Student: The target is a bacterial MaoC-like domain-containing protein: MHFADLTLGYEFPAVEHQVTQDIIDLAAVAHLDFNPVHTNIPWNERAQVFHMPDTAAHGMFTMSMMASVVDRHWRAEGAQIRTMQTKFTKPVRVGETTRATGSITELHPLGPGRNAVVVAVRATDSTGDVVAVGTFRVAVPD

The starting nanobody, numbered sequentially along its chain, is: QVQLVESGGGLVQPGRSLRLSCAASGYSDLFILWAWYRQAPGKQRELVASISDNGGTGYADSVKGRFTISRDNGKNTVYLQMNSLKPEDTAVYYCNVDYFAYWGQGTQVTVSS

A model of the two together, with the target as the first chain:
Amino acid sequence: MHFADLTLGYEFPAVEHQVTQDIIDLAAVAHLDFNPVHTNIPWNERAQVFHMPDTAAHGMFTMSMMASVVDRHWRAEGAQIRTMQTKFTKPVRVGETTRATGSITELHPLGPGRNAVVVAVRATDSTGDVVAVGTFRVAVPD
Amino acid sequence: QVQLVESGGGLVQPGRSLRLSCAASGYSDLFILWAWYRQAPGKQRELVASISDNGGTGYADSVKGRFTISRDNGKNTVYLQMNSLKPEDTAVYYCNVDYFAYWGQGTQVTVSS
């Protein structure tokens, strides 16, 4: 790909992931985050921190899924995510299917080897509710 | 619940200016991204301008140099200053926050003699 061919408002192909307890537990090991809201079903049944008895996915897992909107096709073309900023708006329950979509919202022609874009990404759950939004700053080869 | 209210649209002659406003109400003060989209009759909605929470901006090529997006965080308001308007800028303009999470109702801009 070439930076000059990129346009404001380009829509990335959507990415979907089914959230299972196995994936949540694996993310707990990978991120060293064993907060019981993610890993302890009996604790959640009593505490209901998010007003639900189920475990919830890590924010880092949801952010990784959102990053895959960019990386699924662009990493092989040499693009690199440099920074991510994410706002989590609803917990993602175990058993949910999440869907992420993204669009280019800024183009930065900073010169050869330094060109960059900003991609806005959002994730929704199976009810259509937004669970996370974010901006990803991506270095793009030229 | 977040609500967005657009204003400032109207009928103007080519070469004139308009300023659109979008005021947000609701409990969230930490919007990451504001954007203006427009949709002309028979066309798909297109991103016109965006501004992120750190002040970074994006503009479509068709409006670059003529339109300016800005925001006032103290009023939860984003603006689109539209100068040197052309007939091809005729569209319904929509305010959007946090990448499709919240939309306004739209305001009509018509540029004709």
């Amino acid at each position: 790909m070439h930076f000059a061919d990129l346009t404001l408002g380009y829509e990335f192909p959507a990415v979907e992931h089914q959230v299972t307890q196995d994936i949540i537990d694996l993310a707990a090991v990978a991120h060293l985050d064993f907060n019981p809201v993610h890993t302890n079903i009996p604790w959640n049944e009593r505490a209901q921190v998010f007003h639900m008895p189920d475990t919830a996915a890590h924010g880092m897992f949801t952010m990784s899924m959102m990053a895959s909107v960019v990386d699924r096709h662009w990493r092989a073309e040499g693009a690199q995510i440099r920074t991510m900023q994410t706002k989590f708006t609803k917990p993602v329950r175990v058993g949910e299917t999440t869907r992420a979509t993204g669009s280019i919202t800024e183009l930065h022609p900073l010169g050869p080897g330094r060109n960059a874009v900003v991609v806005a990404v959002r994730a929704t759950d199976s009810t259509g509710d937004v669970v996370a939004v974010g901006t990803f700053r991506v270095a793009v080869p030229d | 619940q977040v609500q967005l209210v657009e204003s400032g649209g109207g009928l103007v002659q080519p070469g004139r200016s308009l300023r659109l406003s979008c005021a947000a109400s609701g409990y969230s003060d930490l919007f990451i991204l504001w954007a203006w989209y427009r949709q002309a009759p028979g066309k798909q909605r297109e991103l016109v301008a965006s501004i992120s929470d750190n002040g970074g901006t994006g503009y479509a090529d068709s409006v670059k140099g003529r339109f300016t997006i800005s925001r006032d965080n103290g009023k939860n308001t984003v603006y689109l200053q539209m100068n040197s308007l052309k007939p091809e800028d005729t569209a319904v303009y929509y305010c959007n926050v946090d990448y499709f999470a919240y939309w306004g109702q739209g305001t009509q801009v018509t540029v004709s003699s």

All structures here, and every gain, loss or tie, come from computation rather than measurement.

In the first step, what do the binder edits L33N, G56Y and Y99R do?

Tutor: The calculation disfavors them. In the starting design, our template, L33 in CDR1 rests against target T105, and G56 in CDR2 grazes target E106. Y99 in CDR3 lies across target T101 to S103 and A120 to R122, hydrogen bonding to E11 and the backbone. Arginine may fit that surface less well than a flat ring, but the variant has no reliable docking, and no edit can be singled out.

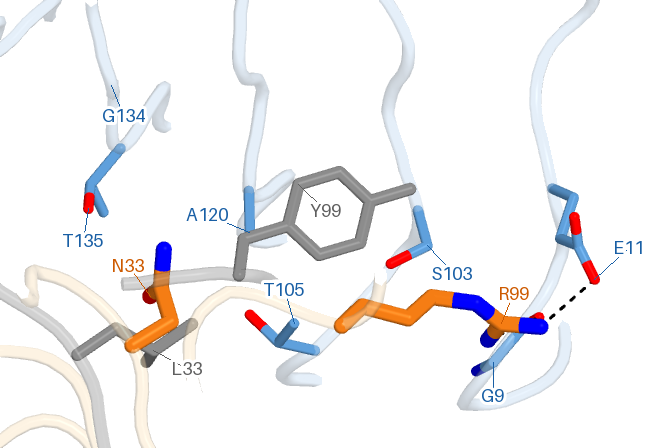
Y99R and L33N near target E11, S103 and T105, with old side chains gray, new ones orange and target residues blue. Each close-up shows one of several predicted models, with close polar atoms joined by dashes; the text goes by what most predictions agree on, which may be fewer bonds.

Student: What about S50G, N54D and Y99R?

Tutor: This is expected to be a weaker binder than the template. In CDR2, S50 hydrogen bonds to the backbone of target T105, and N54 to target R137. Glycine has no hydroxyl to offer, and the Y99 ring goes too. Aspartate could suit R137, but the model cannot place this variant well enough to tell.

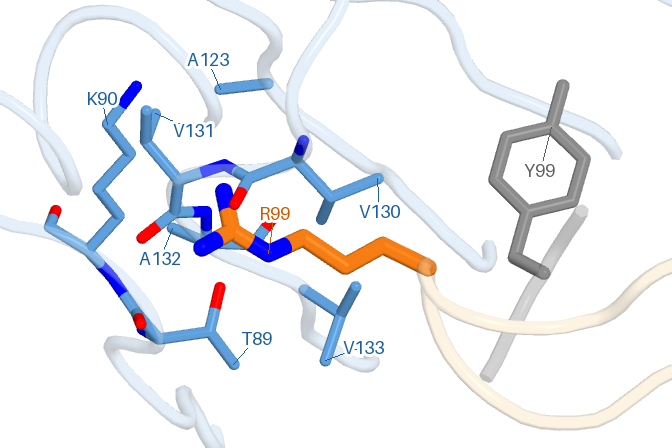
Y99R, laid onto the earlier design's pose, near target T89, K90, V130 and V133.

Student: And T57W alone?

Tutor: It is disfavored. T57 in CDR2 only brushes target E106 and H108, and with tryptophan the docking becomes uncertain. Perhaps a broad, rigid ring is hard to accommodate at this edge.

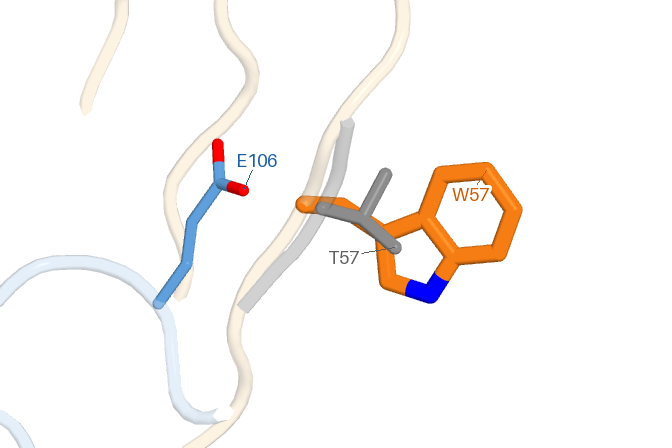
T57W beside target E106.

Student: How do L30G, I32L and D98E fare?

Tutor: The calculation strongly favors them, and they enter the template. In CDR1, G30 keeps the hydrogen bond to target K87, which needs only the binder's backbone. L32 retains isoleucine's contacts with target T86, K87 and V133, trading T135 for Q85 and G134. E98 in CDR3 preserves the salt bridge to K87 and the contact with V133, while binder S52 gains a hydrogen bond to target R137. Different branching and a longer acid may improve the fit, though the credit belongs to the set.

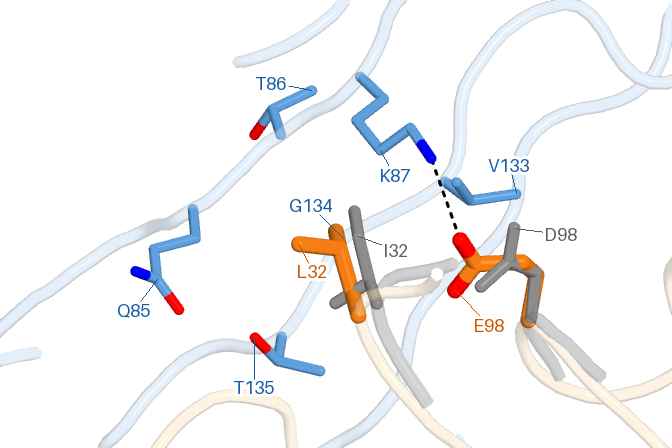
I32L and D98E with target Q85, T86, K87 and V133 to T135.

Student: What happens with T57K?

Tutor: Predicted binding is essentially unchanged, so the template keeps threonine. Lysine, too, only skims target E106 and H108, forming no salt bridge. Its flexibility may let it stay out of the way where tryptophan cannot.

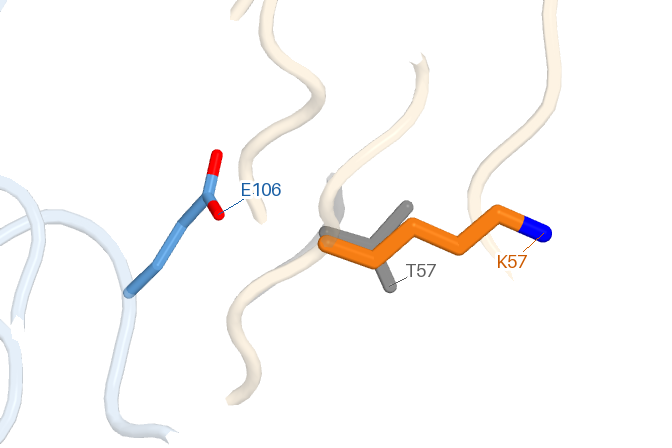
T57K beside target E106.

Student: Suppose we combine G30P, N54R and Y99F?

Tutor: A much weaker binder is expected, with no dependable pose. Proline constrains the backbone that bonds to target K87, arginine brings positive charge where N54 meets target R137, and phenylalanine lacks the tyrosine hydroxyl. Any of these could contribute.

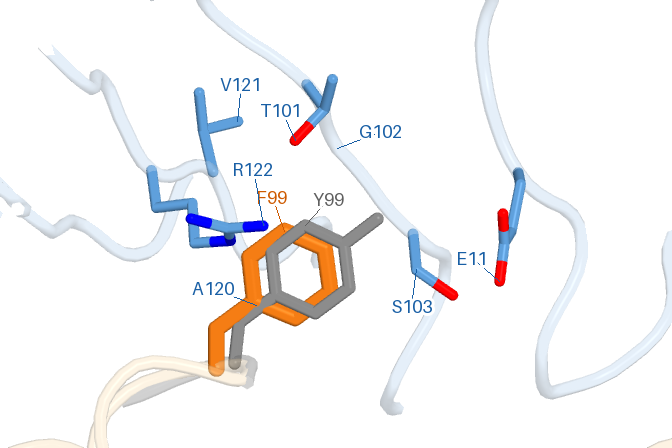
Y99F among target E11, T101 to S103 and A120 to R122.

Student: What does S52N do?

Tutor: The calculation disfavors it heavily. S52 in CDR2 hydrogen bonds to both target E106 and R137, whereas the variant finds no convincing placement. Asparagine can also hydrogen bond, so I infer that serine's small size and hydroxyl position matter.

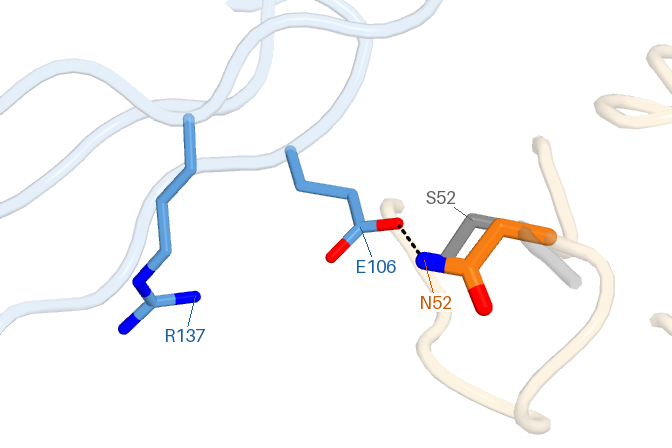
S52N with target E106 and R137.

Student: How about L32D, D53S and Y99M?

Tutor: Together they are sharply disfavored, and their contacts cannot be reliably modelled. Aspartate puts a charge where L32 nestles against target V133 and G134. Serine cannot make the salt bridge from D53 in CDR2 to target R137, and may miss its hydrogen bond to Q85. Methionine removes the ring at 99. These possible costs cannot be separated.

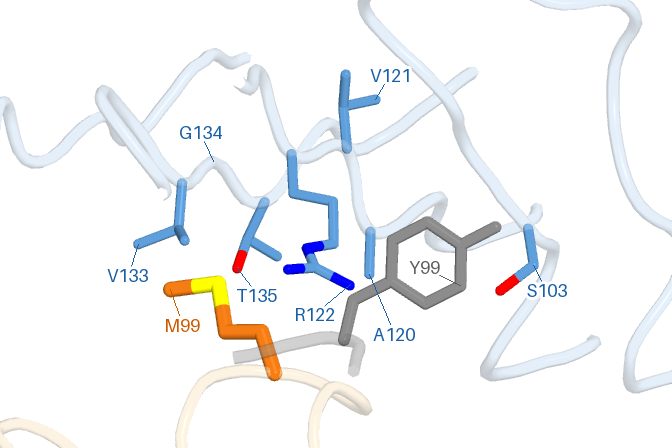
Y99M near target S103, A120 to R122 and V133 to T135.

Student: And F31Y, L32Y and G58Y?

Tutor: Expect a far weaker binder. F31 in CDR1 only grazes target K87, and G58 in CDR2 lightly meets target L8, T105 and E106, while L32 is well seated. The larger side chains may crowd the interface, but with the docking unresolved, that remains a guess.

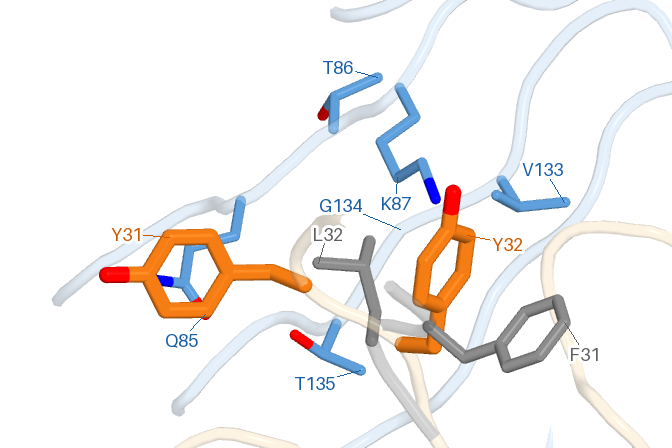
L32Y and F31Y, laid onto the earlier design's pose, with target Q85 to K87 and V133 to T135.

Student: What comes of F100L?

Tutor: It is favored by the calculation and joins the template. This CDR3 position leans against target R122 with either side chain, so the aromatic ring seems dispensable. The contacts do not explain the gain.

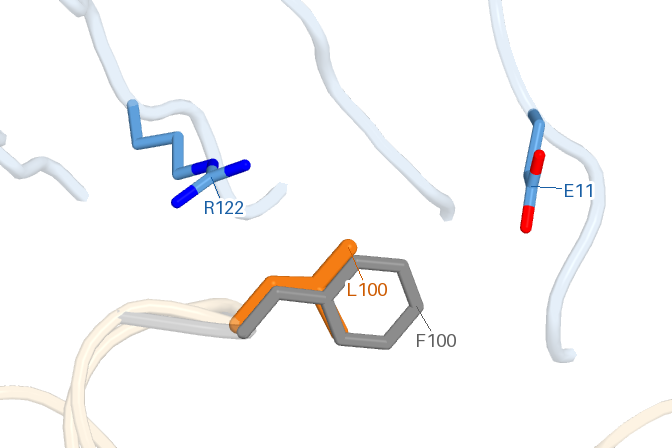
F100L with target E11 and R122.

Student: What about S50D?

Tutor: The prediction is for much weaker binding, without a trustworthy pose. Serine's hydroxyl bonds to the backbone of target T105. Aspartate ordinarily cannot donate a hydrogen bond, and it brings negative charge near target E106. Since glycine also appears in a disfavored set, the small hydroxyl may be what counts.

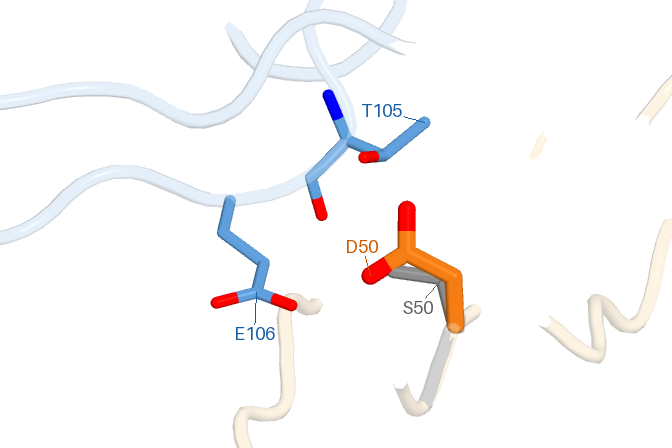
S50D, laid onto the earlier design's pose, with target T105 and E106.

Student: How do D53G, G56N and Y99D turn out?

Tutor: The calculation goes strongly against them and settles on no clear docking. Glycine gives up D53's hydrogen bond to target Q85, and asparagine adds bulk beside target E106. Aspartate replaces Y99's broad contact surface with a short acid near target E11. Every set that replaces Y99 so far is disfavored, which is suggestive, but none isolates it.

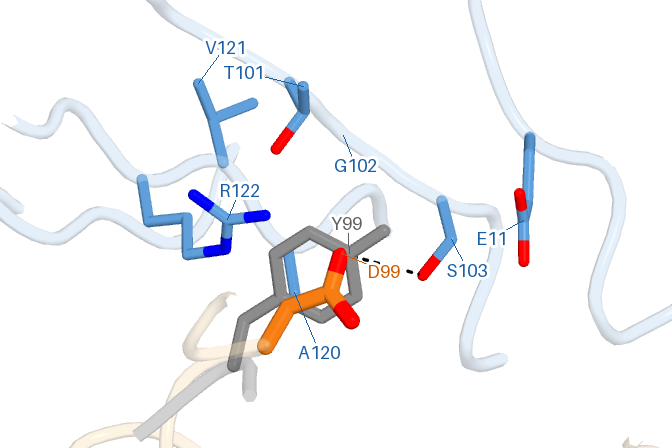
Y99D among target E11, T101 to S103 and A120 to R122.

Student: And W34M?

Tutor: This is expected to be a stronger binder, and it becomes the template. Neither side chain at this CDR1 position holds a lasting contact with the target, yet other contacts shift. Binder Y99 gains a hydrogen bond and close contact with target E11. L100 moves from target R122 to V130, which binder A101 releases, and L32 loses target V133. The effect is presumably indirect, perhaps through repacking beneath the loops.

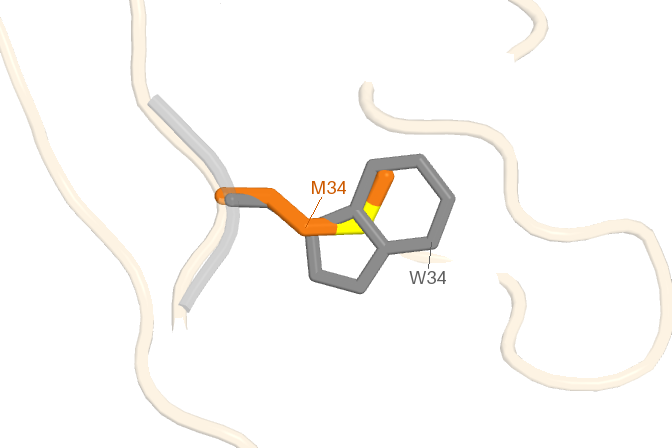
W34M, with no target residue close enough to be drawn.

Student: What does L33G do?

Tutor: It is strongly disfavored. Leucine's contact with target T105 disappears, and binder Y99 loses its close contact with E11 and its bond to the G102 backbone. L32 regains target V133, and S52 and N54 gain hydrogen bonds to target R137, apparently without compensating. Leucine's nonpolar bulk may support the interface, consistent with the disfavored set containing L33N.

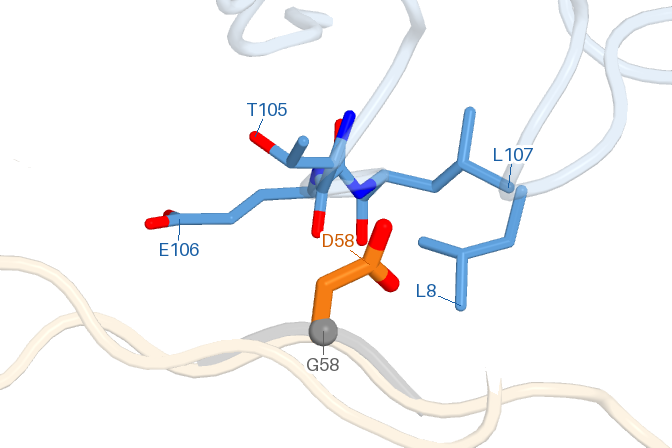
G58D, laid onto the earlier design's pose, with target L8, T105, E106 and L107.

Student: Which design comes out best?

Tutor: Before settling that, the preceding comparison has a companion in G58D, made on the same template and also strongly disfavored. Glycine sits in light contact with target L8, T105 and E106, and the aspartate variant cannot be docked with assurance. Charge near E106 may hurt, but limited room would also account for the disfavored set containing G58Y.

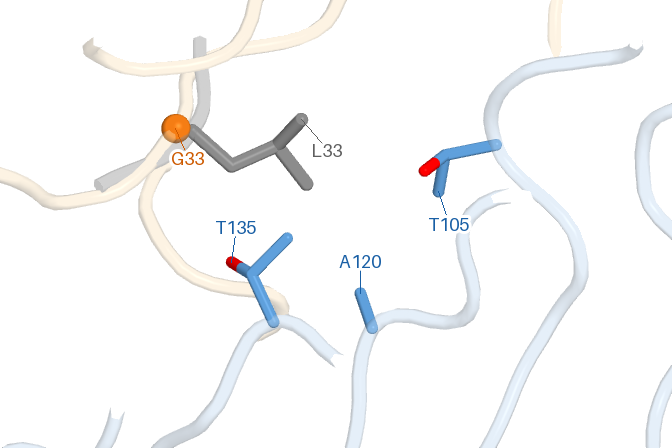
L33G with target T105, A120 and T135.

Student: So where does the template end up?

Tutor: The best design carries L30G, I32L, W34M, D98E and F100L. It has a confidently modelled interface and is expected to be a much stronger binder than the start. Its sequence is: QVQLVESGGGLVQPGRSLRLSCAASGYSDGFLLMAWYRQAPGKQRELVASISDNGGTGYADSVKGRFTISRDNGKNTVYLQMNSLKPEDTAVYYCNVEYLAYWGQGTQVTVSS

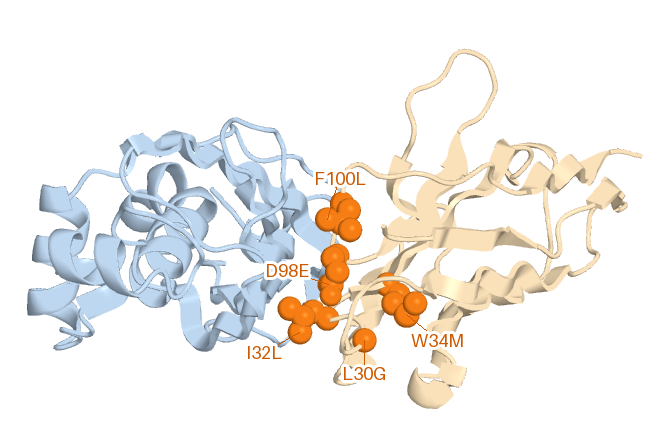
The final complex, with the target pale blue, the binder pale orange and side chains that differ from the start as orange spheres.

Student: What does this target want from a binder?

Tutor: The predictions favor a mix of nonpolar contact and well-placed polar groups across its strands. Target K87 is met by the binder's G30 backbone, Y27, L32 and an acid at 98. Binder Y99 spans target G102, S103 and A120 to R122 and bonds to E11, though its importance is inferred from contacts and combined edits. Leucines at binder 33 and 47 cover target T105, while small serines at 50 and 52 bond to the T105 backbone and E106. Leucine is preferred to phenylalanine at 100, and methionine to tryptophan at 34.

They argue against removing the side chain at 33, acids at 50 or 58, asparagine at 52 and tryptophan at 57. Even a binder position that hardly meets the target can change the predicted fit.